Scientist: The surface this nanobody covers combines an exposed strand, a loop and a helical face on a YgjP-like metallopeptidase domain-containing protein from the Parcubacteria group.

The target is: MEQSARALEKIMGGYTLRVSARARTMRLAVYPDARVVVTTPRLFGQGAIERFVAKHSSWIQRHVEKAHTRTALRVPRGSIPRLKQRALALASARCEHFSRIYGLSYNKITIRAQKTRWGSCSRNGDLSFNYKIAALSQPLAEYIIVHELCHLREMNHSQRFWDLVARTIPAYQKARTELRSVAIFFD

The starting binder is: EVQLVESGGGVVQPGRSLRLSCAASGFTISSYDNHWVRQAPGKGLEWIGSIDKAGNTDYNPSLKSLVTISRDDSTNTLYLQMNSLRAEDTAIYYCARVTVNDRRYVLDMYWGKGTLVTVSS

Here is the predicted structure of the unmutated complex.
């Protein structure tokens, strides 16, 4: 049911129009990637939606400008199962590689859906990674993987921990900064 | 909690005038932009006009000479005056409020249940 409503999309000048029979409201939204989307319960007559958009053009422009101050990664909603599979393959291969370099052992790898964290390491050596690592560049994904592996030896973010990370990721400070500016959203 | 209730519809002869009312509850009508829209049988929604917080009105050019929007702040009520009614003005008439949420980056237009106007000899 929701899939059929989302299939009714049109690209207009300066905005995307979606028609959804379930809504009793018309909504204009500005997304983090600066897309402008109008969702309406039924098609308005010619020009009515364009008048609504034009009436609020200053509001739209301000929020589009705000959205441009961030790096955004678009993830198609239909790609999430594929991203989970890719994330597991990536984490498994890279954990095997880096664990041999460090001389570390881990218990298991789990891919998490719907967590906001990139990864974690338990006291038992269980490693967890967000499926979204599959949407990152390989250097950023590898930084996350090495970060969690290094917690197998150093539980705290001490200088010893960062020295350990630096053995394979000398540019870890750049990776930390870049990760703070990443916004991932689904369409 | 927020409600918009349209009234004043009914059967009216061509050439006559009709005033529709929209009683607002749960908010102060003068704090928002308010609209009138209509839907004729088998047609999409058509915008009639709006009145902003300052009282400035704006109208669909095709209807401008036939309609007037006004507001009574003391009764929290929006009005639509329609003149020289024609059969093609038969529709369900809705009043609407626009809500702005700057933190969520959304604008929503909310409608009432509407009132039916039938223009018929």
């Amino acid at each position: 049911m929701e899939q059929s409503a989302r299939a009714l999309e049109k690209i207009m000048g300066g905005y995307t129009l979606r028609v959804s029979a379930r809504a009793r409201t018309m909504r204009l939204a500005v997304y983090p990637d600066a897309r402008v989307v109008v969702t309406t319960p039924r098609l308005f007559g010619q020009g009515a939606i364009e008048r609504f958009v034009a009436k609020h053009s200053s509001w739209i422009q301000r929020h589009v400008e705000k959205a441009h101050t961030r790096t955004a990664l678009r993830v198609p909603r239909g790609s999430i199962p594929r991203l989970k599979q890719r994330a597991l393959a990536l984490a498994s291969a890279r954990c095997e590689h880096f664990s041999r370099i460090y001389g570390l052992s881990y218990n298991k790898i789990t891919i998490r859906a719907q967590k906001t964290r990139w990864g974690s390491c338990s006291r038992n050596g269980d490693l967890s990674f967000n499926y979204k690592i599959a949407a990152l560049s390989q250097p950023l994904a590898e930084y996350i993987i090495v970060h969690e592996l290094c917690h197998l030896r150093e539980m705290n973010h001490s200088q010893r921990f960062w020295d350990l990370v630096a053995r394979t990721i000398p540019a870890y400070q750049k990776a930390r900064t870049e990760l703070r500016s990443v916004a991932i959203f689904f369409d | 909690e927020v409600q918009l209730v349209e009234s004043g519809g009914g059967v009216v002869q061509p050439g006559r005038s009709l005033r529709l009312s929209c009683a607002a509850s749960g908010f102060t009508i003068s704090s928002y932009d308010n609209h009138w829209v209509r839907q004729a049988p088998g047609k999409g929604l058509e915008w009639i006009g709006s009145i902003d917080k300052a009282g400035n009105t704006d109208y669909n050019p095709s209807l401008k000479s036939l309609v007037t929007i006004s507001r009574d702040d003391s009764t929290n009520t929006l009005y639509l005056q329609m003149n020289s009614l024609r059969a093609e003005d038969t529709a369900i008439y809705y009043c609407a409020r626009v809500t702005v949420n700057d933190r969520r980056y959304v604008l929503d237009m909310y409608w009432g249940k509407g009132t039916l106007v039938t223009v018929s000899s």

With residues numbered sequentially along each chain, not by an antibody scheme, how do they meet?

Colleague: The structures and outcomes are all model predictions, untested by experiment. The binder's CDR3 loop pairs its backbone with the target's strand at Met26, Leu28 and Val30, and rests side chains against the helical face. Its framework meets the target's loop around Arg42.

Scientist: In CDR3, Leu107 makes a backbone hydrogen bond with the target's Leu28 and lies against its His56 and Trp59. Does the Leu107Arg mutant outperform the starting design, our incumbent?

Colleague: No, it is predicted to underperform badly, with no reliable bound arrangement. A long, charged side chain probably suits this largely nonpolar patch poorly.

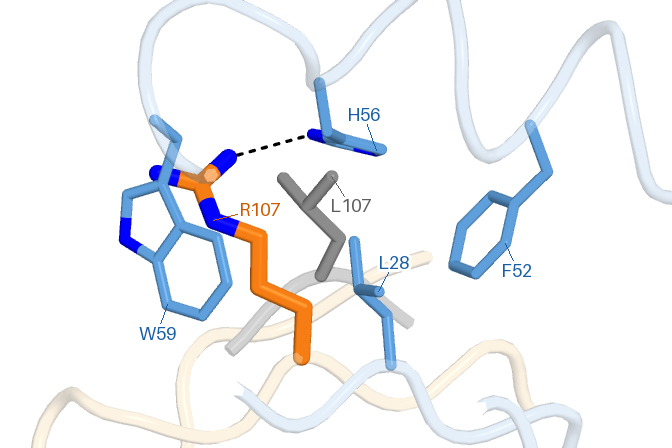
Leu107Arg, with the old side chain in gray, the new in orange, and target Leu28, Phe52, His56 and Trp59 in blue. Throughout, dashed lines are the polar contacts of just the one model drawn; the discussion ignores those that don't recur across predictions.

Scientist: Nearby, binder Asp102 hydrogen-bonds to target Trp59, and binder Asp108 forms a salt bridge with target Arg27. Were the binder to carry Asp102Thr/Leu107Val/Asp108Asn, how would it fare?

Colleague: Likely far worse than the incumbent, and its placement is uncertain. Losing the salt bridge and shortening the leucine could both hurt, but their effects cannot be separated.

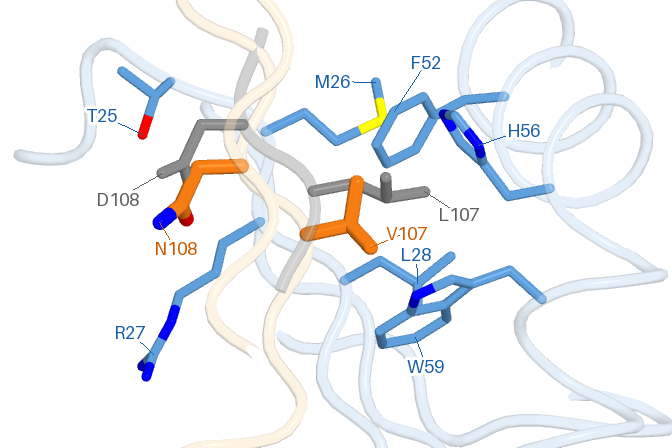
Leu107Val and Asp108Asn near target Arg27, Leu28, His56 and Trp59.

Scientist: Met109 in CDR3 pairs with the backbone of target Met26 and touches both that residue and target Phe52. Suppose Leu107Ile/Asp108Asn/Met109Arg were present. Would this be a poorer binder?

Colleague: Yes, a far poorer one by prediction, with no convincing fit. Placing arginine against nonpolar residues while removing the neighboring negative charge is a plausible cause, though no edit is isolated.

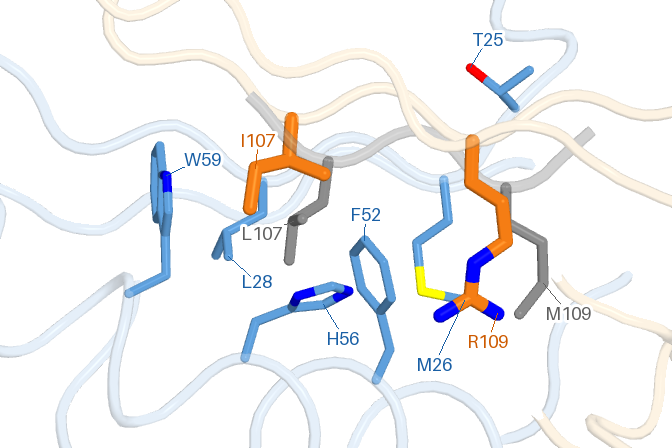
Leu107Ile and Met109Arg near target Met26, Leu28, Phe52 and Trp59.

Scientist: Tyr110, at the end of CDR3, rests against target Thr25. Does Tyr110Trp outperform the incumbent?

Colleague: Yes, it is predicted to, and it becomes the incumbent. Tryptophan touches the same threonine. Its larger ring may cover it better, but the contacts alone do not explain the gain.

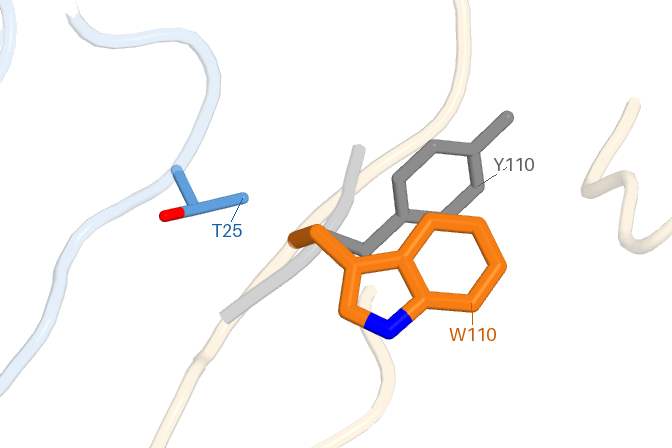
Tyr110Trp beside target Thr25.

Scientist: Val106 in CDR3 lies against the target's Arg27 and Ala29. How would Val106Thr/Met109Ala fare, also replacing the methionine beside target Met26 and Phe52?

Colleague: Likely far worse, with no dependable binding geometry. Alanine cannot fill the methionine's space, and threonine puts a hydroxyl where valine has a methyl. Either could cost nonpolar contact.

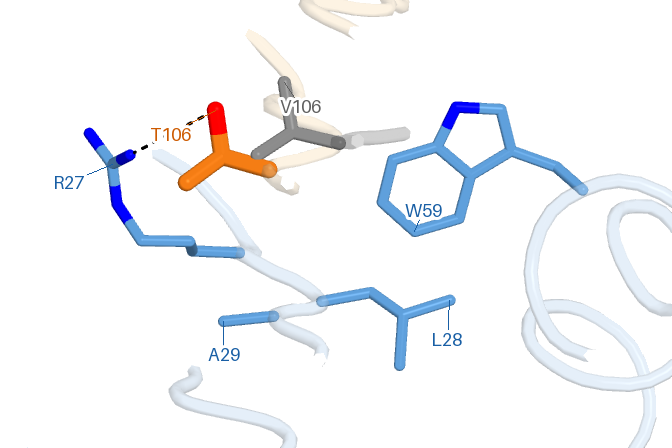
Val106Thr near target Arg27, Leu28, Ala29 and Trp59.

Scientist: Suppose Leu107Pro were present, where the binder's backbone bonds to target Leu28. Would binding be poorer?

Colleague: Yes, predicted binding is far poorer, and the mutant cannot be placed reliably. Proline lacks an amide hydrogen and restricts the backbone, so it probably disrupts strand pairing as well as leucine's packing.

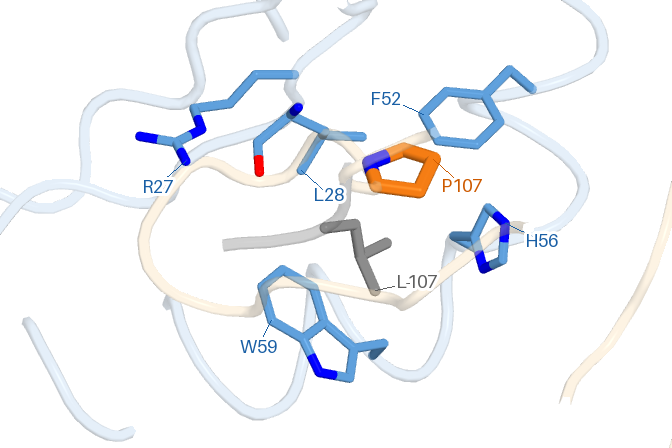
Leu107Pro laid onto the earlier design's pose, near target Leu28, Phe52, His56 and Trp59.

Scientist: Val106Thr/Leu107Ile/Met109Ala changes the residues running along the target's Met26 to Ala29. Does it outperform the incumbent?

Colleague: No, it is expected to fall far short, again without a trustworthy complex. Val106Thr/Met109Ala already does that, so this says little about isoleucine itself.

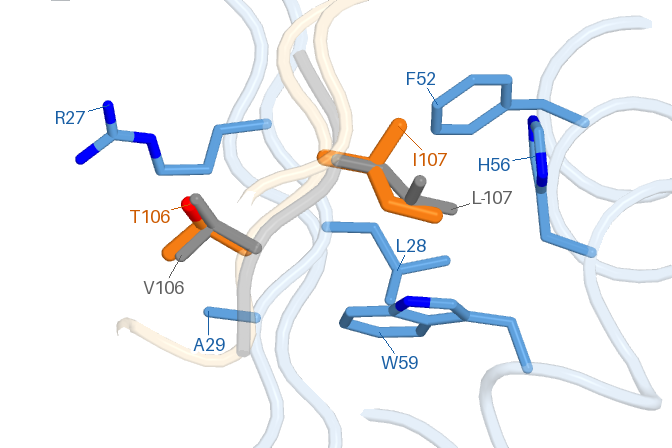
Leu107Ile and Val106Thr near target Arg27, Leu28, Ala29 and Trp59.

Scientist: Val100 in CDR3 touches target Trp59. Were the binder to carry Val100Ile, how would it fare?

Colleague: Likely on par with the incumbent, which stays. Isoleucine meets the same ring, and its extra carbon seems to add nothing useful.

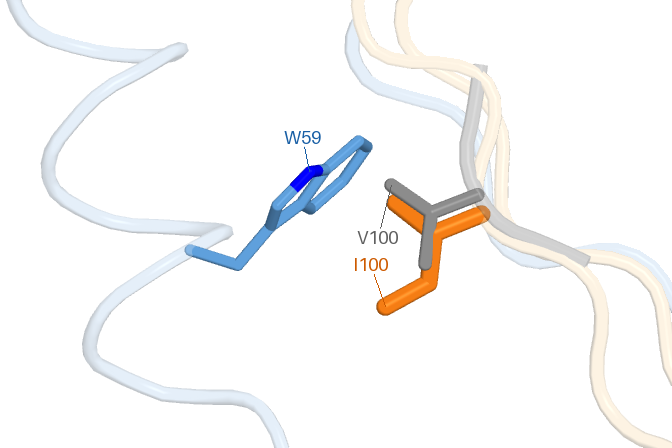
Val100Ile beside target Trp59.

Scientist: In CDR2, Ser50 grazes target Lys55 and Asp58 forms a salt bridge with it, while Asn101 in CDR3 just brushes target Trp59. Suppose Ser50Thr/Asp58Arg/Asn101Tyr were present. Would binding suffer?

Colleague: Yes, severely in the prediction, which leaves the binder's position unsettled. Arginine could turn attraction to that lysine into repulsion, although the other edits add bulk and may contribute.

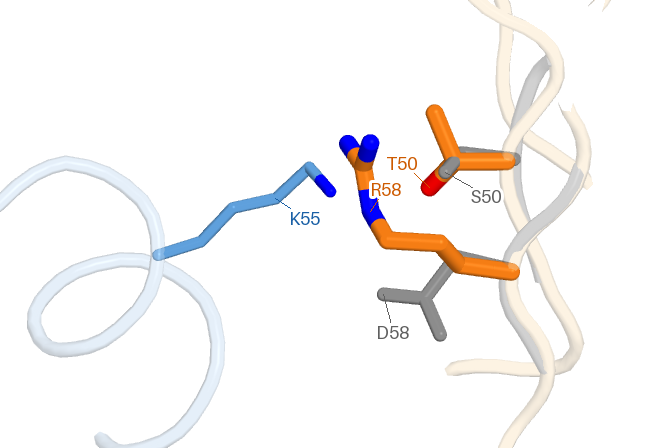
Asp58Arg and Ser50Thr laid onto the earlier design's pose, beside target Lys55.

Scientist: His35 in CDR1 leans on target Lys55, and the binder's Val100 and Asp102 both meet target Trp59. Does His35Tyr/Val100Ala/Asp102Asn outperform the incumbent?

Colleague: Yes, it is computed to bind better, and all three edits carry forward. Tyr35 keeps the lysine contact, reaches target Phe52 and hydrogen-bonds to target His56. Ala100 and Asn102 still meet the tryptophan, with Asn102 also touching target His63. Elsewhere, binder Val98 gains target Phe52 and binder Tyr105 gains target Lys66 and Ala67, while binder Trp111 loses target Phe44. Broader coverage of the helical face may help, but no single edit earns the credit.

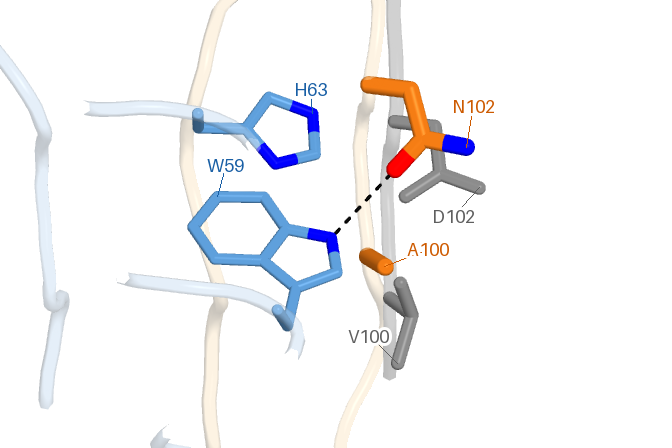
Asp102Asn and Val100Ala beside target Trp59 and His63.

Scientist: Binder Leu107 now nestles among the target's Leu28, Phe52, His56 and Trp59. How would Leu107Ile alone fare?

Colleague: Likely on par, so leucine stays. Isoleucine keeps the backbone bond and the contacts with target His56 and Trp59, though other contacts shift and binder Tyr35 loses its hydrogen bond. A nonpolar side chain of the same size seems acceptable, at least in this background.

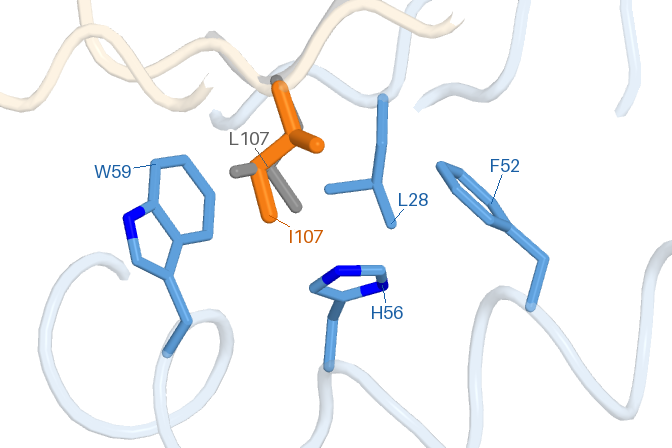
Leu107Ile among target Leu28, Phe52, His56 and Trp59.

Scientist: Tyr105 in CDR3 pairs with the backbone of target Val30 and touches the target's Val30, His63, Lys66, Ala67 and Arg70. Binder Asn102 meets target Trp59 and His63. Suppose Asn102Asp/Tyr105Pro were present. Would this be a poorer binder?

Colleague: No, a better one by prediction, and it becomes the incumbent. Asp102 hydrogen-bonds to both Trp59 and His63 of the target. Pro105 rests on those same residues and keeps the backbone bond, presumably through its carbonyl. The added hydrogen bond or a stiffer loop could outweigh the lost tyrosine contacts.

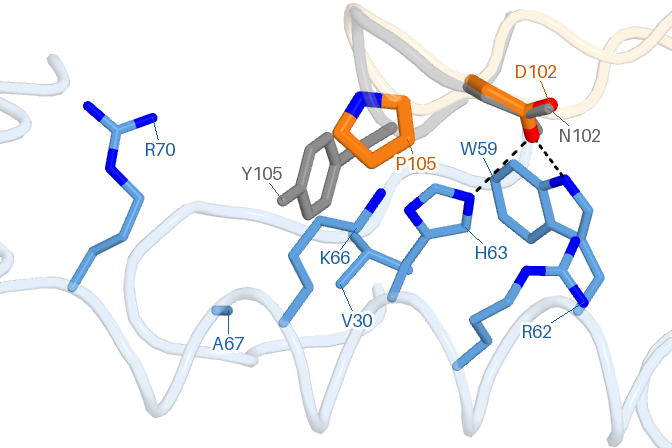
Tyr105Pro and Asn102Asp near target Val30, Trp59, His63 and Lys66.

Scientist: Does Pro105Leu, replacing that proline against target Trp59 and His63, outperform the incumbent?

Colleague: No, it is predicted to underperform. Leucine keeps the backbone bond and touches target Val30 and His63, but leaves Trp59. This single edit suggests that proline's rigidity, or its fit against the tryptophan, is useful.

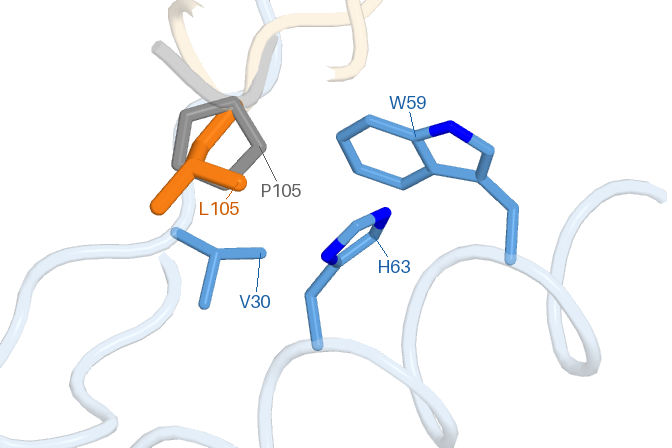
Pro105Leu near target Val30, Trp59 and His63.

Scientist: Binder Tyr35 meets target Phe52, Lys55 and His56, while binder Met109 and Trp110 cover target Met26, Phe52 and Thr25. Were the binder to carry Tyr35Val/Met109Tyr/Trp110Lys, how would it fare?

Colleague: Likely far worse. Val35 makes no lasting contact, and Lys110 only skims the threonine. Tyr109 keeps its backbone bond and meets target Phe52 and His56, but no longer packs against Met26. Despite new CDR2 bonds to target Lys55, framework Leu45 loses its backbone bonds to target Leu43 and Gly45, suggesting that the edits together unseat the framework.

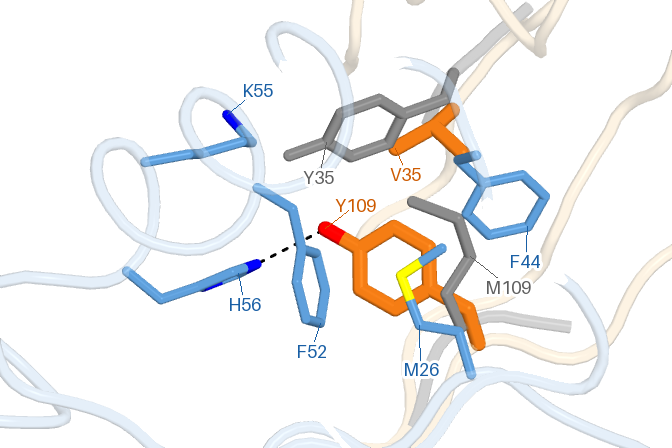
Met109Tyr and Tyr35Val near target Met26, Phe52, Lys55 and His56.

Scientist: The binder's Tyr35 and Leu107 both contact target Phe52 and His56. Suppose Tyr35Thr/Leu107Tyr were present. Would binding be poorer?

Colleague: Yes, it is expected to be far poorer, with no clear docking position. Tyrosine may be too large for the leucine's niche, though the shorter residue at 35 could also matter.

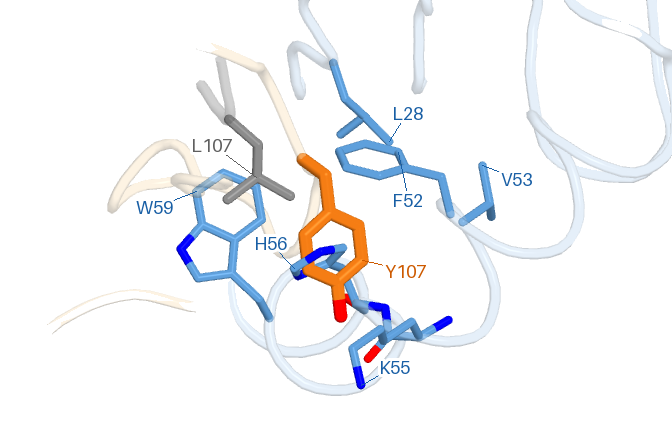
Leu107Tyr laid onto the earlier design's pose, near target Leu28, Phe52, His56 and Trp59.

Scientist: Tyr35His restores the starting residue where tyrosine touches target Phe52 and Lys55 and bonds to target His56. Does it outperform the incumbent?

Colleague: No, they are predicted to perform alike, and tyrosine stays. Histidine keeps only the lysine contact, while binder Trp111 regains target Phe44. Tyrosine's additional contacts therefore seem dispensable here.

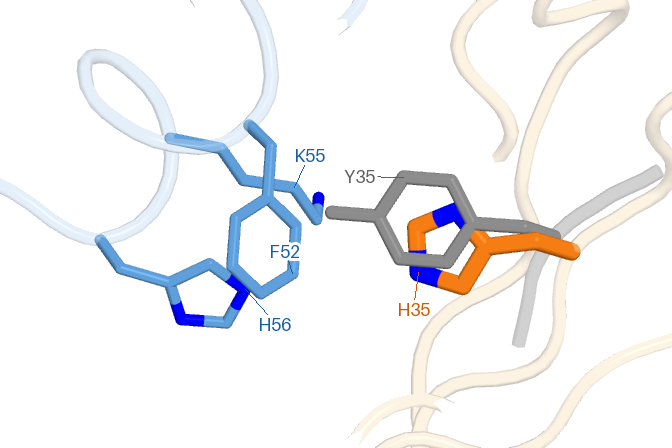
Tyr35His beside target Phe52, Lys55 and His56.

Scientist: Which design is best overall?

Colleague: The one carrying His35Tyr/Val100Ala/Tyr105Pro/Tyr110Trp, with position 102 back at aspartate. It is predicted to bind far better than the start, with a confidently modelled interface.

Its sequence is: EVQLVESGGGVVQPGRSLRLSCAASGFTISSYDNYWVRQAPGKGLEWIGSIDKAGNTDYNPSLKSLVTISRDDSTNTLYLQMNSLRAEDTAIYYCARVTANDRRPVLDMWWGKGTLVTVSS

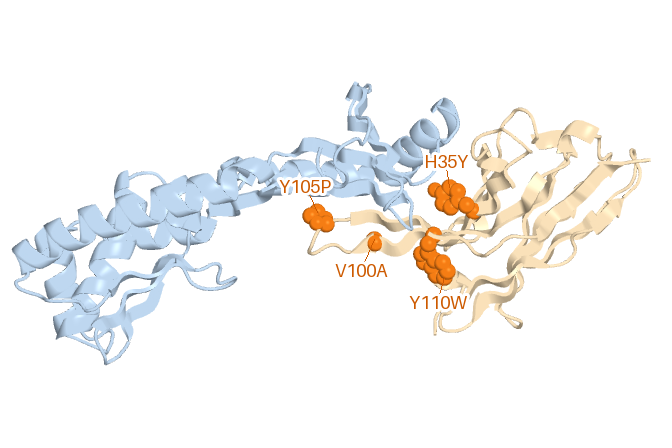
The final complex, with the target pale blue, the binder pale orange and side chains that differ from the start as orange spheres.

Scientist: So what does this target want from a binder?

Colleague: The predictions favor a CDR3 that pairs with the target's strand through binder positions 105, 107 and 109. They prefer proline over leucine at 105, and leucine or isoleucine at 107. Binder Val106, Met109 and Asp108, which faces target Arg27, look worth keeping, though that evidence comes from combined edits.

They also favor tryptophan at 110 and are consistent with a hydrogen-bond acceptor at 102, facing target Trp59. Binder position 35 takes tyrosine or histidine, and 100 appears to accept several aliphatic residues. Framework Gln39, Leu45 and Tyr94 hold the target's loop in the model.

They argue against arginine or proline at 107 and, less directly, against an aromatic ring there, a tiny, charged or aromatic residue at 109, or a positive charge facing the target's Lys55.